Tuning a nanobody against a DUF4177 protein

The target is a small DUF4177 domain-containing protein from Lichenibacterium, and the sequence used here may be just one domain of it. Its binding site consists of beta strands and adjoining loops. The binder is a nanobody, a single antibody domain of 126 residues. All structures and outcomes here are computed rather than measured, and may be mistaken.

Target sequence: MTYRIVARNSDASTGIAKPTAAEALQAVRQLHGAGYRLTAIIDDDGDAVPVETLEELARREGGASH

Starting nanobody sequence: QVQLVESGGGLVQAGGSLRLSCAVSGRTSSVQAVGWFRQAPGKEREFVAGIWWSVGITYVADSAKGRFTISRDNAKNSVYLQMDSLKPEDTALYYCAAGVNFDHFNLNDEDLYDYWGQGTQVTVSS

Folding the sequences together gives this model.
């Protein structure tokens, strides 16, 4: 599963791909800290994913790990 | 392989409008972003507007903000550039380009686009 985080600032619209929900959420936080505004999170099907759903998916990843 | 064909260019009076089309074909499921770029004679090619393919989120360069709109027709695999309030400074060869599968992408960065159309000429007379 790949998540694509789309964000913008005054100069650019950027996209970053991450292989897990936990890594995608970390990328959202890093982008916010760097002054970007989140515009979308996109799953492998090309559908927008709400941040709240990404947070839940990240929790499930941690719960499924050893 | 992704192919792009621009159309809709032409001659128009200042203050007028044109709508450019970019027909996208081939492996369109791999397309993540489409951008419009332009190059006037003697100038470097510059970003005009871009769209994130699946979600339709757009970004427009400052020089075109408020005048140009980029959109996608999902049914036709086409991207449009609606150009209003045209100025002589908008005279250029307009290209559409597609970016596929990426780890990192900026809509503004022409070097990140993998496939390019041949261009369509827009000429705005004063």
């Amino acid at each position: 599963m790949t998540y694509r985080i789309v964000a913008r600032n005054s100069d650019a619209s950027t996209g970053i791909a991450k292989p897990t929900a936990a890594e995608a959420l970390q990328a959202v936080r890093q982008l916010h800290g760097a002054g970007y505004r989140l515009t979308a999170i996109i799953d492998d099907d090309g559908d927008a994913v709400p941040v709240e759903t990404l947070e839940e998916l990240a929790r499930r990843e941690g719960g499924a790990s050893h | 392989q992704v192919q792009l064909v621009e159309s809709g260019g032409g001659l128009v009076q200042a203050g007028g409008s044109l709508r450019l089309s970019c027909a996208v074909s081939g492996r369109t499921s791999s397309v993540q972003a489409v951008g419009w770029f332009r190059q006037a004679p003697g100038k470097e090619r510059e970003f005009v507007a871009g769209i994130w393919w699946s979600v339709g989120i757009t970004y427009v360069a400052d020089s075109a903000k408020g005048r140009f709109t980029i959109s996608r027709d999902n049914a036709k695999n086409s991207v449009y550039l609606q150009m209003d309030s045209l100025k002589p400074e908008d005279t250029a060869l307009y290209y559409c380009a597609a970016g596929v599968n990426f780890d990192h992408f900026n809509l503004n960065d022409e070097d990140l686009y993998d496939y390019w159309g041949q261009g369509t000429q827009v000429t705005v007379s004063s």

Numbering runs sequentially along each chain, without an antibody scheme. The site spans much of the target from Arg4 to Ala17, along with Thr39, Ala40, Ile42, Gly46 and Ala48. The nanobody meets it mainly with two loops: CDR2, which includes positions 52 to 59, and CDR3, which includes 101 to 112. Every substitution is made in the nanobody, on the best design so far.

The first step combines T58D, N101S, F105R and L107Q. Thr58 and Asn101 only graze the target's Arg8 and Arg4, respectively. The backbone of Phe105 hydrogen-bonds to target Thr14 and Gly15, while Leu107 rests on Ser13 and pairs with its backbone. Versus the starting design, the variant is predicted to bind far worse. No reliable bound structure emerges. Backbone bonds can in principle survive a substitution, but losing two hydrophobic side chains may unsettle the loop that presents them.

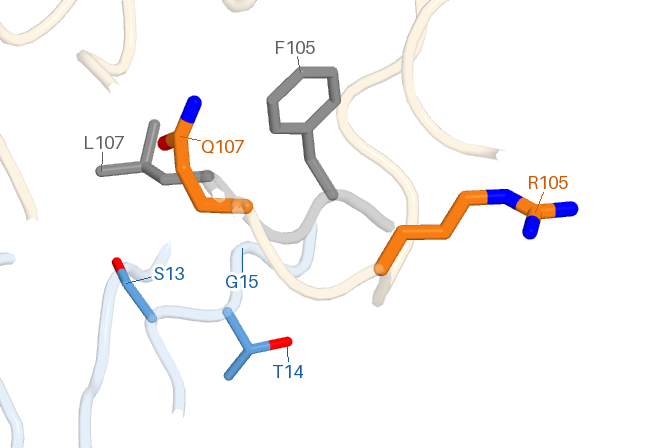
F105R and L107Q beside target Ser13, Thr14 and Gly15, with old side chains gray, new ones orange and target residues blue. Dashes in these pictures mark polar contacts in a single prediction; the text goes by what most predictions agree on, which may be fewer bonds.

The next step is W52F alone. Trp52 lies against the target's Val6, Thr14 and Gly15 and hydrogen-bonds to Ser13. With W52F introduced, predicted affinity falls sharply, and the binder has no dependable placement. Phenylalanine is aromatic too, but it is smaller and lacks the indole NH, so this spot probably needs tryptophan's breadth, its hydrogen bond, or both.

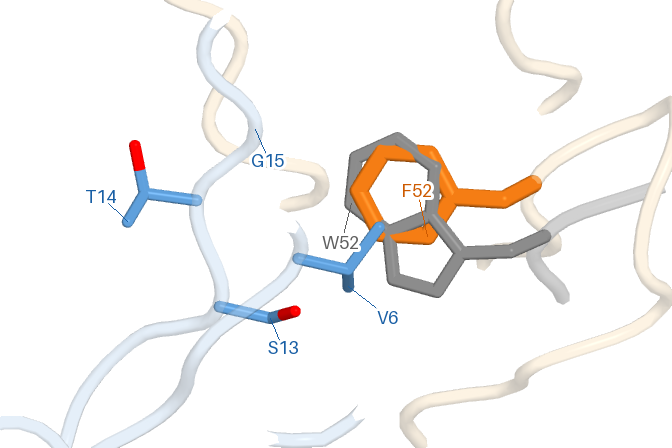
W52F with target Val6, Ser13, Thr14 and Gly15.

Y59L follows. Tyr59 covers the target's Arg8, Asp11, Ala12 and Ser13 and hydrogen-bonds to the backbone from Ser10 to Ala12. The modelled hold on the target becomes far tighter, and Leu59 is carried forward. Leucine touches only Ala12 and Ser13. Elsewhere, the binder's Ile57 gains contact with target Val6, and Phe102 with Ile5 and Val6, while Asp103, His104 and Asn108 give up some hydrogen bonding. Removing the tyrosine may let the binder settle more comfortably against the strand. Evidently, more hydrogen bonds need not mean a better prediction.

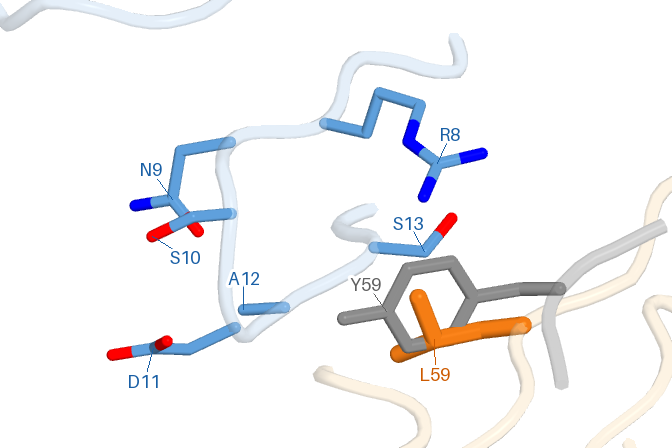
Y59L beside the target segment from Arg8 to Ser13.

Now W52F is joined by F102K, D103E and N108K. Trp52 has the contacts already described, and Phe102 spreads over target Arg4, Ile5, Val6, Gly15 and Ile16. Asp103 hydrogen-bonds to the backbone of Ala17, and Asn108 to that of Asp11 while touching Ala12. Predicted binding goes down steeply, leaving no trustworthy complex to inspect. Given its earlier effect, W52F could be sufficient cause, so little is learned about the other three.

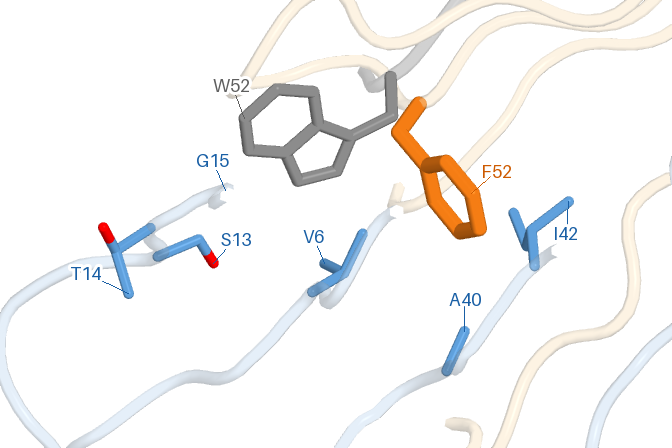
W52F amid target Val6, Ser13, Thr14, Gly15, Ala40 and Ile42.

Another step brings V55N, L59I and D103Y. Val55 sits against the target's Ile42, Leu59 against Ala12 and Ser13, and Asp103 against Ala17. Versus the best design so far, this variant is expected to bind far worse, and its position on the target is uncertain. Polar asparagine may be a poor partner for Ile42, and isoleucine branches closer to the backbone than leucine does, but neither effect is isolated.

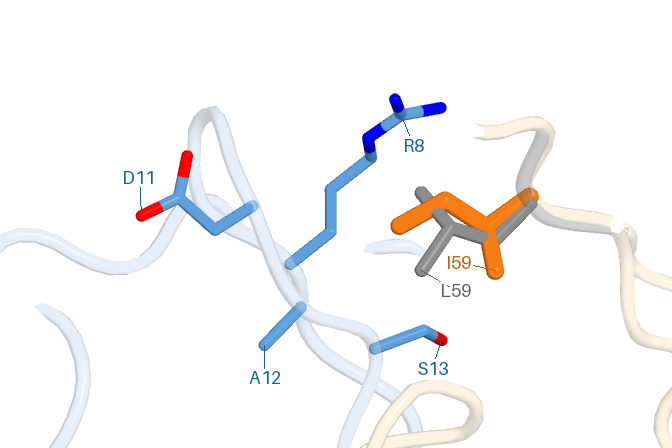
L59I, overlaid on the earlier design's pose, near target Arg8, Asp11, Ala12 and Ser13.

Q32A, S54G, L59M and F105Y come next. Gln32, in CDR1, and Ser54 just brush the target's Arg4. Leu59 touches Ala12 and Ser13, and Phe105 makes its backbone bonds to Thr14 and Gly15. With these introduced, computed affinity drops greatly, and no convincing binding mode remains. The substitutions look mild, and the old contacts do not explain the loss.

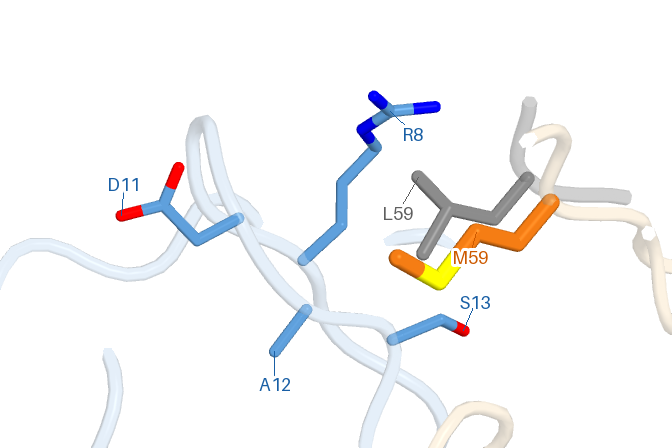
L59M near target Arg8, Asp11, Ala12 and Ser13.

The following step makes I57F, D103G, N106F and N108D. Ile57 contacts target Val6 and Thr39, while Asp103, Asn106 and Asn108 hydrogen-bond to Ala17, Thr14 and Asp11, respectively. The predicted hold is far looser, with no settled arrangement of the two proteins. Possible causes include crowding by the new rings, a more flexible loop, and repulsion between the binder's Asp108 and the target's Asp11.

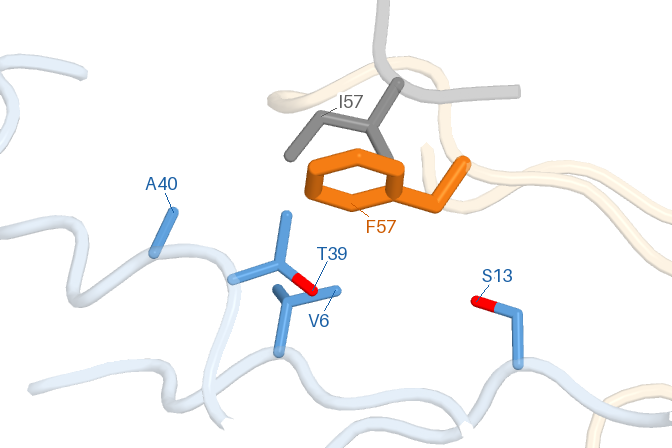
I57F with target Val6, Ser13, Thr39 and Ala40.

Next are S54I, D103E and L107Y. Ser54 is at the fringe of target Arg4, Asp103 bonds to Ala17, and Leu107 lies on Ser13, backbone to backbone. Modelled binding goes down a long way, and the complex cannot be placed reliably. Each new side chain is larger than the old, so crowding is plausible, though its location is unknown.

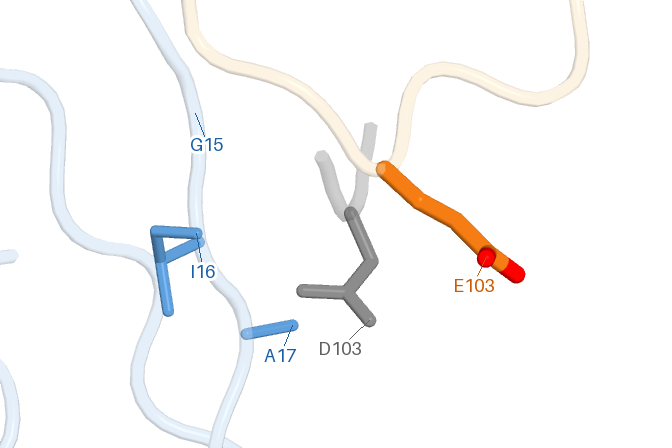
D103E, overlaid on the earlier design's pose, beside target Gly15, Ile16 and Ala17.

N108F is then tried by itself. Asn108 hydrogen-bonds to the backbone of the target's Asp11 and touches Ala12. Versus the best design so far, the variant is predicted to bind far worse. It yields no credible bound structure. A large nonpolar ring probably fits badly beside this polar turn of the target, where a compact polar side chain sat.

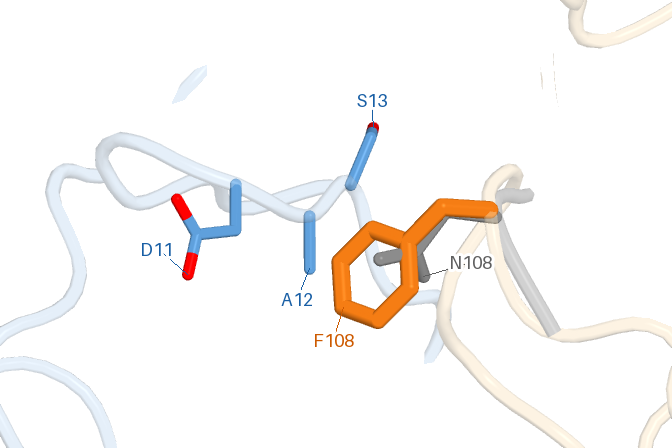
N108F, overlaid on the earlier design's pose, beside target Asp11, Ala12 and Ser13.

The next step combines L59Y, H104Y, N106R and L112D. Leu59 touches target Ala12 and Ser13, His104 contacts Ile16 and pairs with the Gly15 backbone, and Asn106 bonds to Thr14. Leu112 has no lasting target contact. With these introduced, predicted affinity falls. Tyr59 recovers its original contacts, Tyr104 lies on Thr14 and Ile16, Arg106 only skims Ser13 and Thr14, and Asp112 stays clear. The contacts that Ile57 and Phe102 gained with Y59L disappear. This fits the idea that tyrosine at 59 seats the binder less well, although the lost bonds at 104 and 106 may contribute.

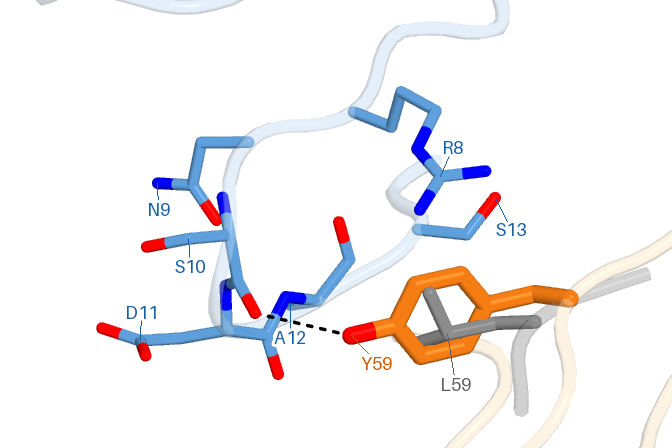
L59Y beside the target segment from Arg8 to Ser13.

L59Y appears again, with D103A, H104V and F105L. Besides Leu59 on target Ala12 and Ser13, this replaces the CDR3 run that bonds to Thr14, Gly15 and Ala17. The computed hold is far looser, and no clear binding geometry is found. Tyr59 has allowed a well-defined complex before, so the three adjacent CDR3 substitutions probably add damage by disturbing the strand pairing.

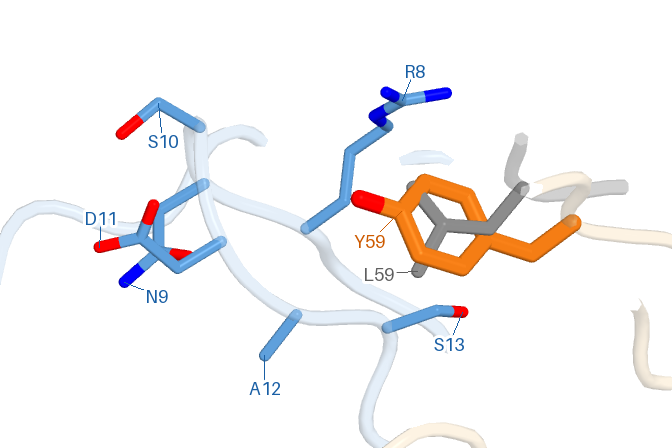
L59Y with target Arg8, Asn9, Ser10, Asp11, Ala12 and Ser13.

W52F, H104G, L107I and N108D make up another step. Trp52 covers target Val6, Thr14 and Gly15, His104 contacts Gly15 and Ile16, Leu107 pairs with Ser13, and Asn108 bonds to Asp11. Expected binding goes down heavily, without a reliable model of the complex. Losing the tryptophan is again a likely cause, and it masks whatever the others do.

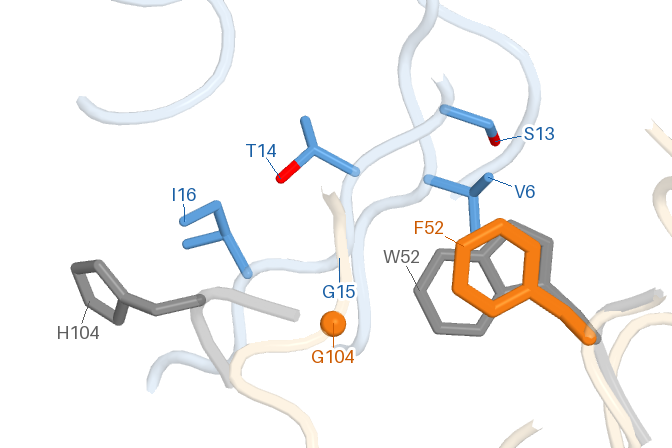
W52F and H104G, overlaid on the earlier design's pose, with target Val6 and Ser13 through Ile16.

F102L, F105K, N106S and N108I all fall in CDR3. Phe102 covers target Arg4 to Val6, Gly15 and Ile16, Phe105 bonds to Thr14 and Gly15, Asn106 to Thr14, and Asn108 to Asp11. Versus the best design so far, the variant is predicted to bind far worse, and where it would sit is unclear. As in the earlier variants lacking Phe105, other substitutions cloud the cause, and a nonpolar residue at 108 is also suspect.

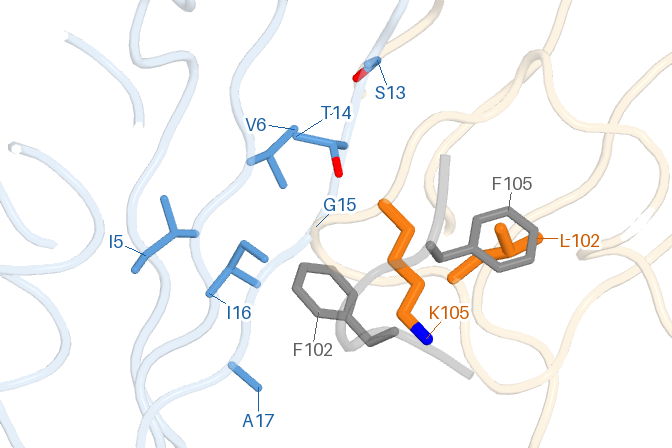
F102L and F105K, overlaid on the earlier design's pose, with target Ile5, Val6 and Ser13 through Ala17.

Then come F102N, D103E and L107F. Phe102 has its broad contact around target Val6 and Ile16, Asp103 bonds to Ala17, and Leu107 rests on Ser13. With these introduced, modelled affinity falls steeply, and no dependable complex forms. An earlier variant pairing Glu103 with an aromatic residue at 107 fared similarly, which casts suspicion on both without separating them.

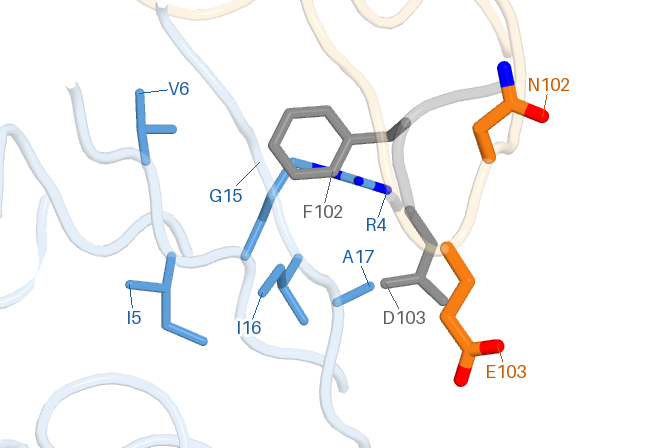
F102N and D103E with target Arg4 through Val6 and Gly15 through Ala17.

The next step makes L59F, F102Q, N106E and N108T. Leu59 touches target Ala12 and Ser13, Phe102 covers Arg4 to Val6, Gly15 and Ile16, Asn106 bonds to Thr14, and Asn108 to Asp11. The predicted hold is tighter, and all four are carried forward. Phe59 covers Arg8 and Asp11 to Ser13, as tyrosine did, but has no hydroxyl to bond with the turn. Glu106 keeps the Thr14 bond, adds one to the Ser13 backbone, and lies against Ala12 and Ser13. Gln102 retains only a backbone bond to Arg4, and Thr108 makes just glancing contact. Elsewhere, the binder's Ser54 and Val55 regain target Gly46 and Ala48, while Asp103 loses hold of Ala17 and Ile57 of Val6. Gains at 59 and 106 may outweigh the losses, but no single substitution can be credited. Neither the ring at 102 nor the hydrogen bond at 108 proves indispensable.

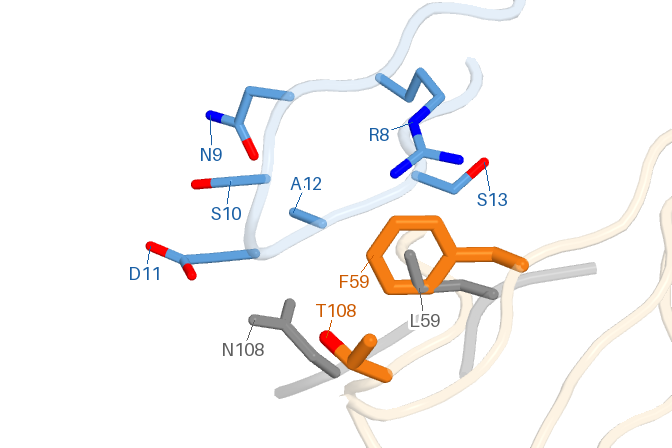
L59F and N108T beside the target segment from Arg8 to Ser13.

Q32I, I57V and L112N follow. Gln32 now hydrogen-bonds to the target's Arg4, Ile57 rests on Thr39 and Ala40, and Leu112 makes no steady contact. Predicted binding goes up, and these substitutions are kept. Ile32 and Val57 only graze their former partners, Asn112 stays off the target, and Glu106 no longer rests on Ser13. The contacts do not explain the gain.

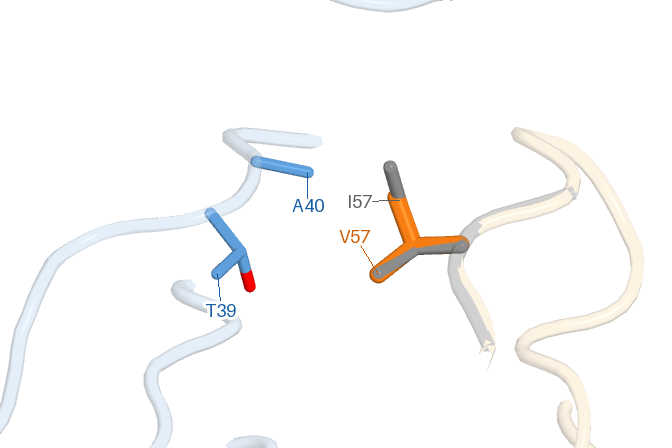
I57V beside target Thr39 and Ala40.

This variant is the best overall. It differs from the start by Q32I, I57V, Y59F, F102Q, N106E, N108T and L112N, has a confidently modelled interface, and is predicted to bind far better.

Final nanobody sequence: QVQLVESGGGLVQAGGSLRLSCAVSGRTSSVIAVGWFRQAPGKEREFVAGIWWSVGVTFVADSAKGRFTISRDNAKNSVYLQMDSLKPEDTALYYCAAGVNQDHFELTDEDNYDYWGQGTQVTVSS

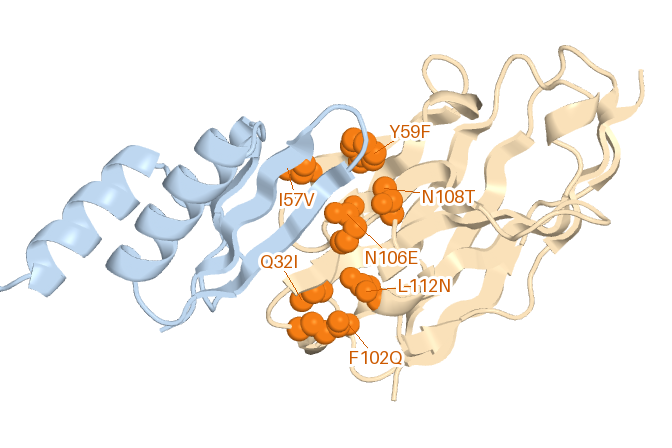
The whole final complex, with the target pale blue, the binder pale orange and side chains that differ from the start as orange spheres.

Against this target, the predictions favor a binder that lies along the strand from Ser13 to Ala17. Binder residues Asp103, Phe105 and Leu107 pair backbone to backbone with target Ala17, Gly15 and Ser13, and His104 covers Thr14 and Ile16. This run is best preserved, though none of its side chains was tested alone. Position 52 needs tryptophan over target Val6, Thr14 and Gly15. Position 59 does well with leucine or, in the combination tried, phenylalanine, against Ala12 and Ser13. The best design also has a hydrogen-bonding glutamate at 106 facing Ser13 and Thr14, a small polar residue at 108, Asn101 and Gln102 bonded to Arg4, Ser54 on Gly46, and hydrophobic Val55 on Ile42 and Ala48. The predictions argue most directly against phenylalanine at 52 or 108 and tyrosine at 59, and more tentatively against aromatic residues at 107 and wholesale replacement of the strand-pairing residues.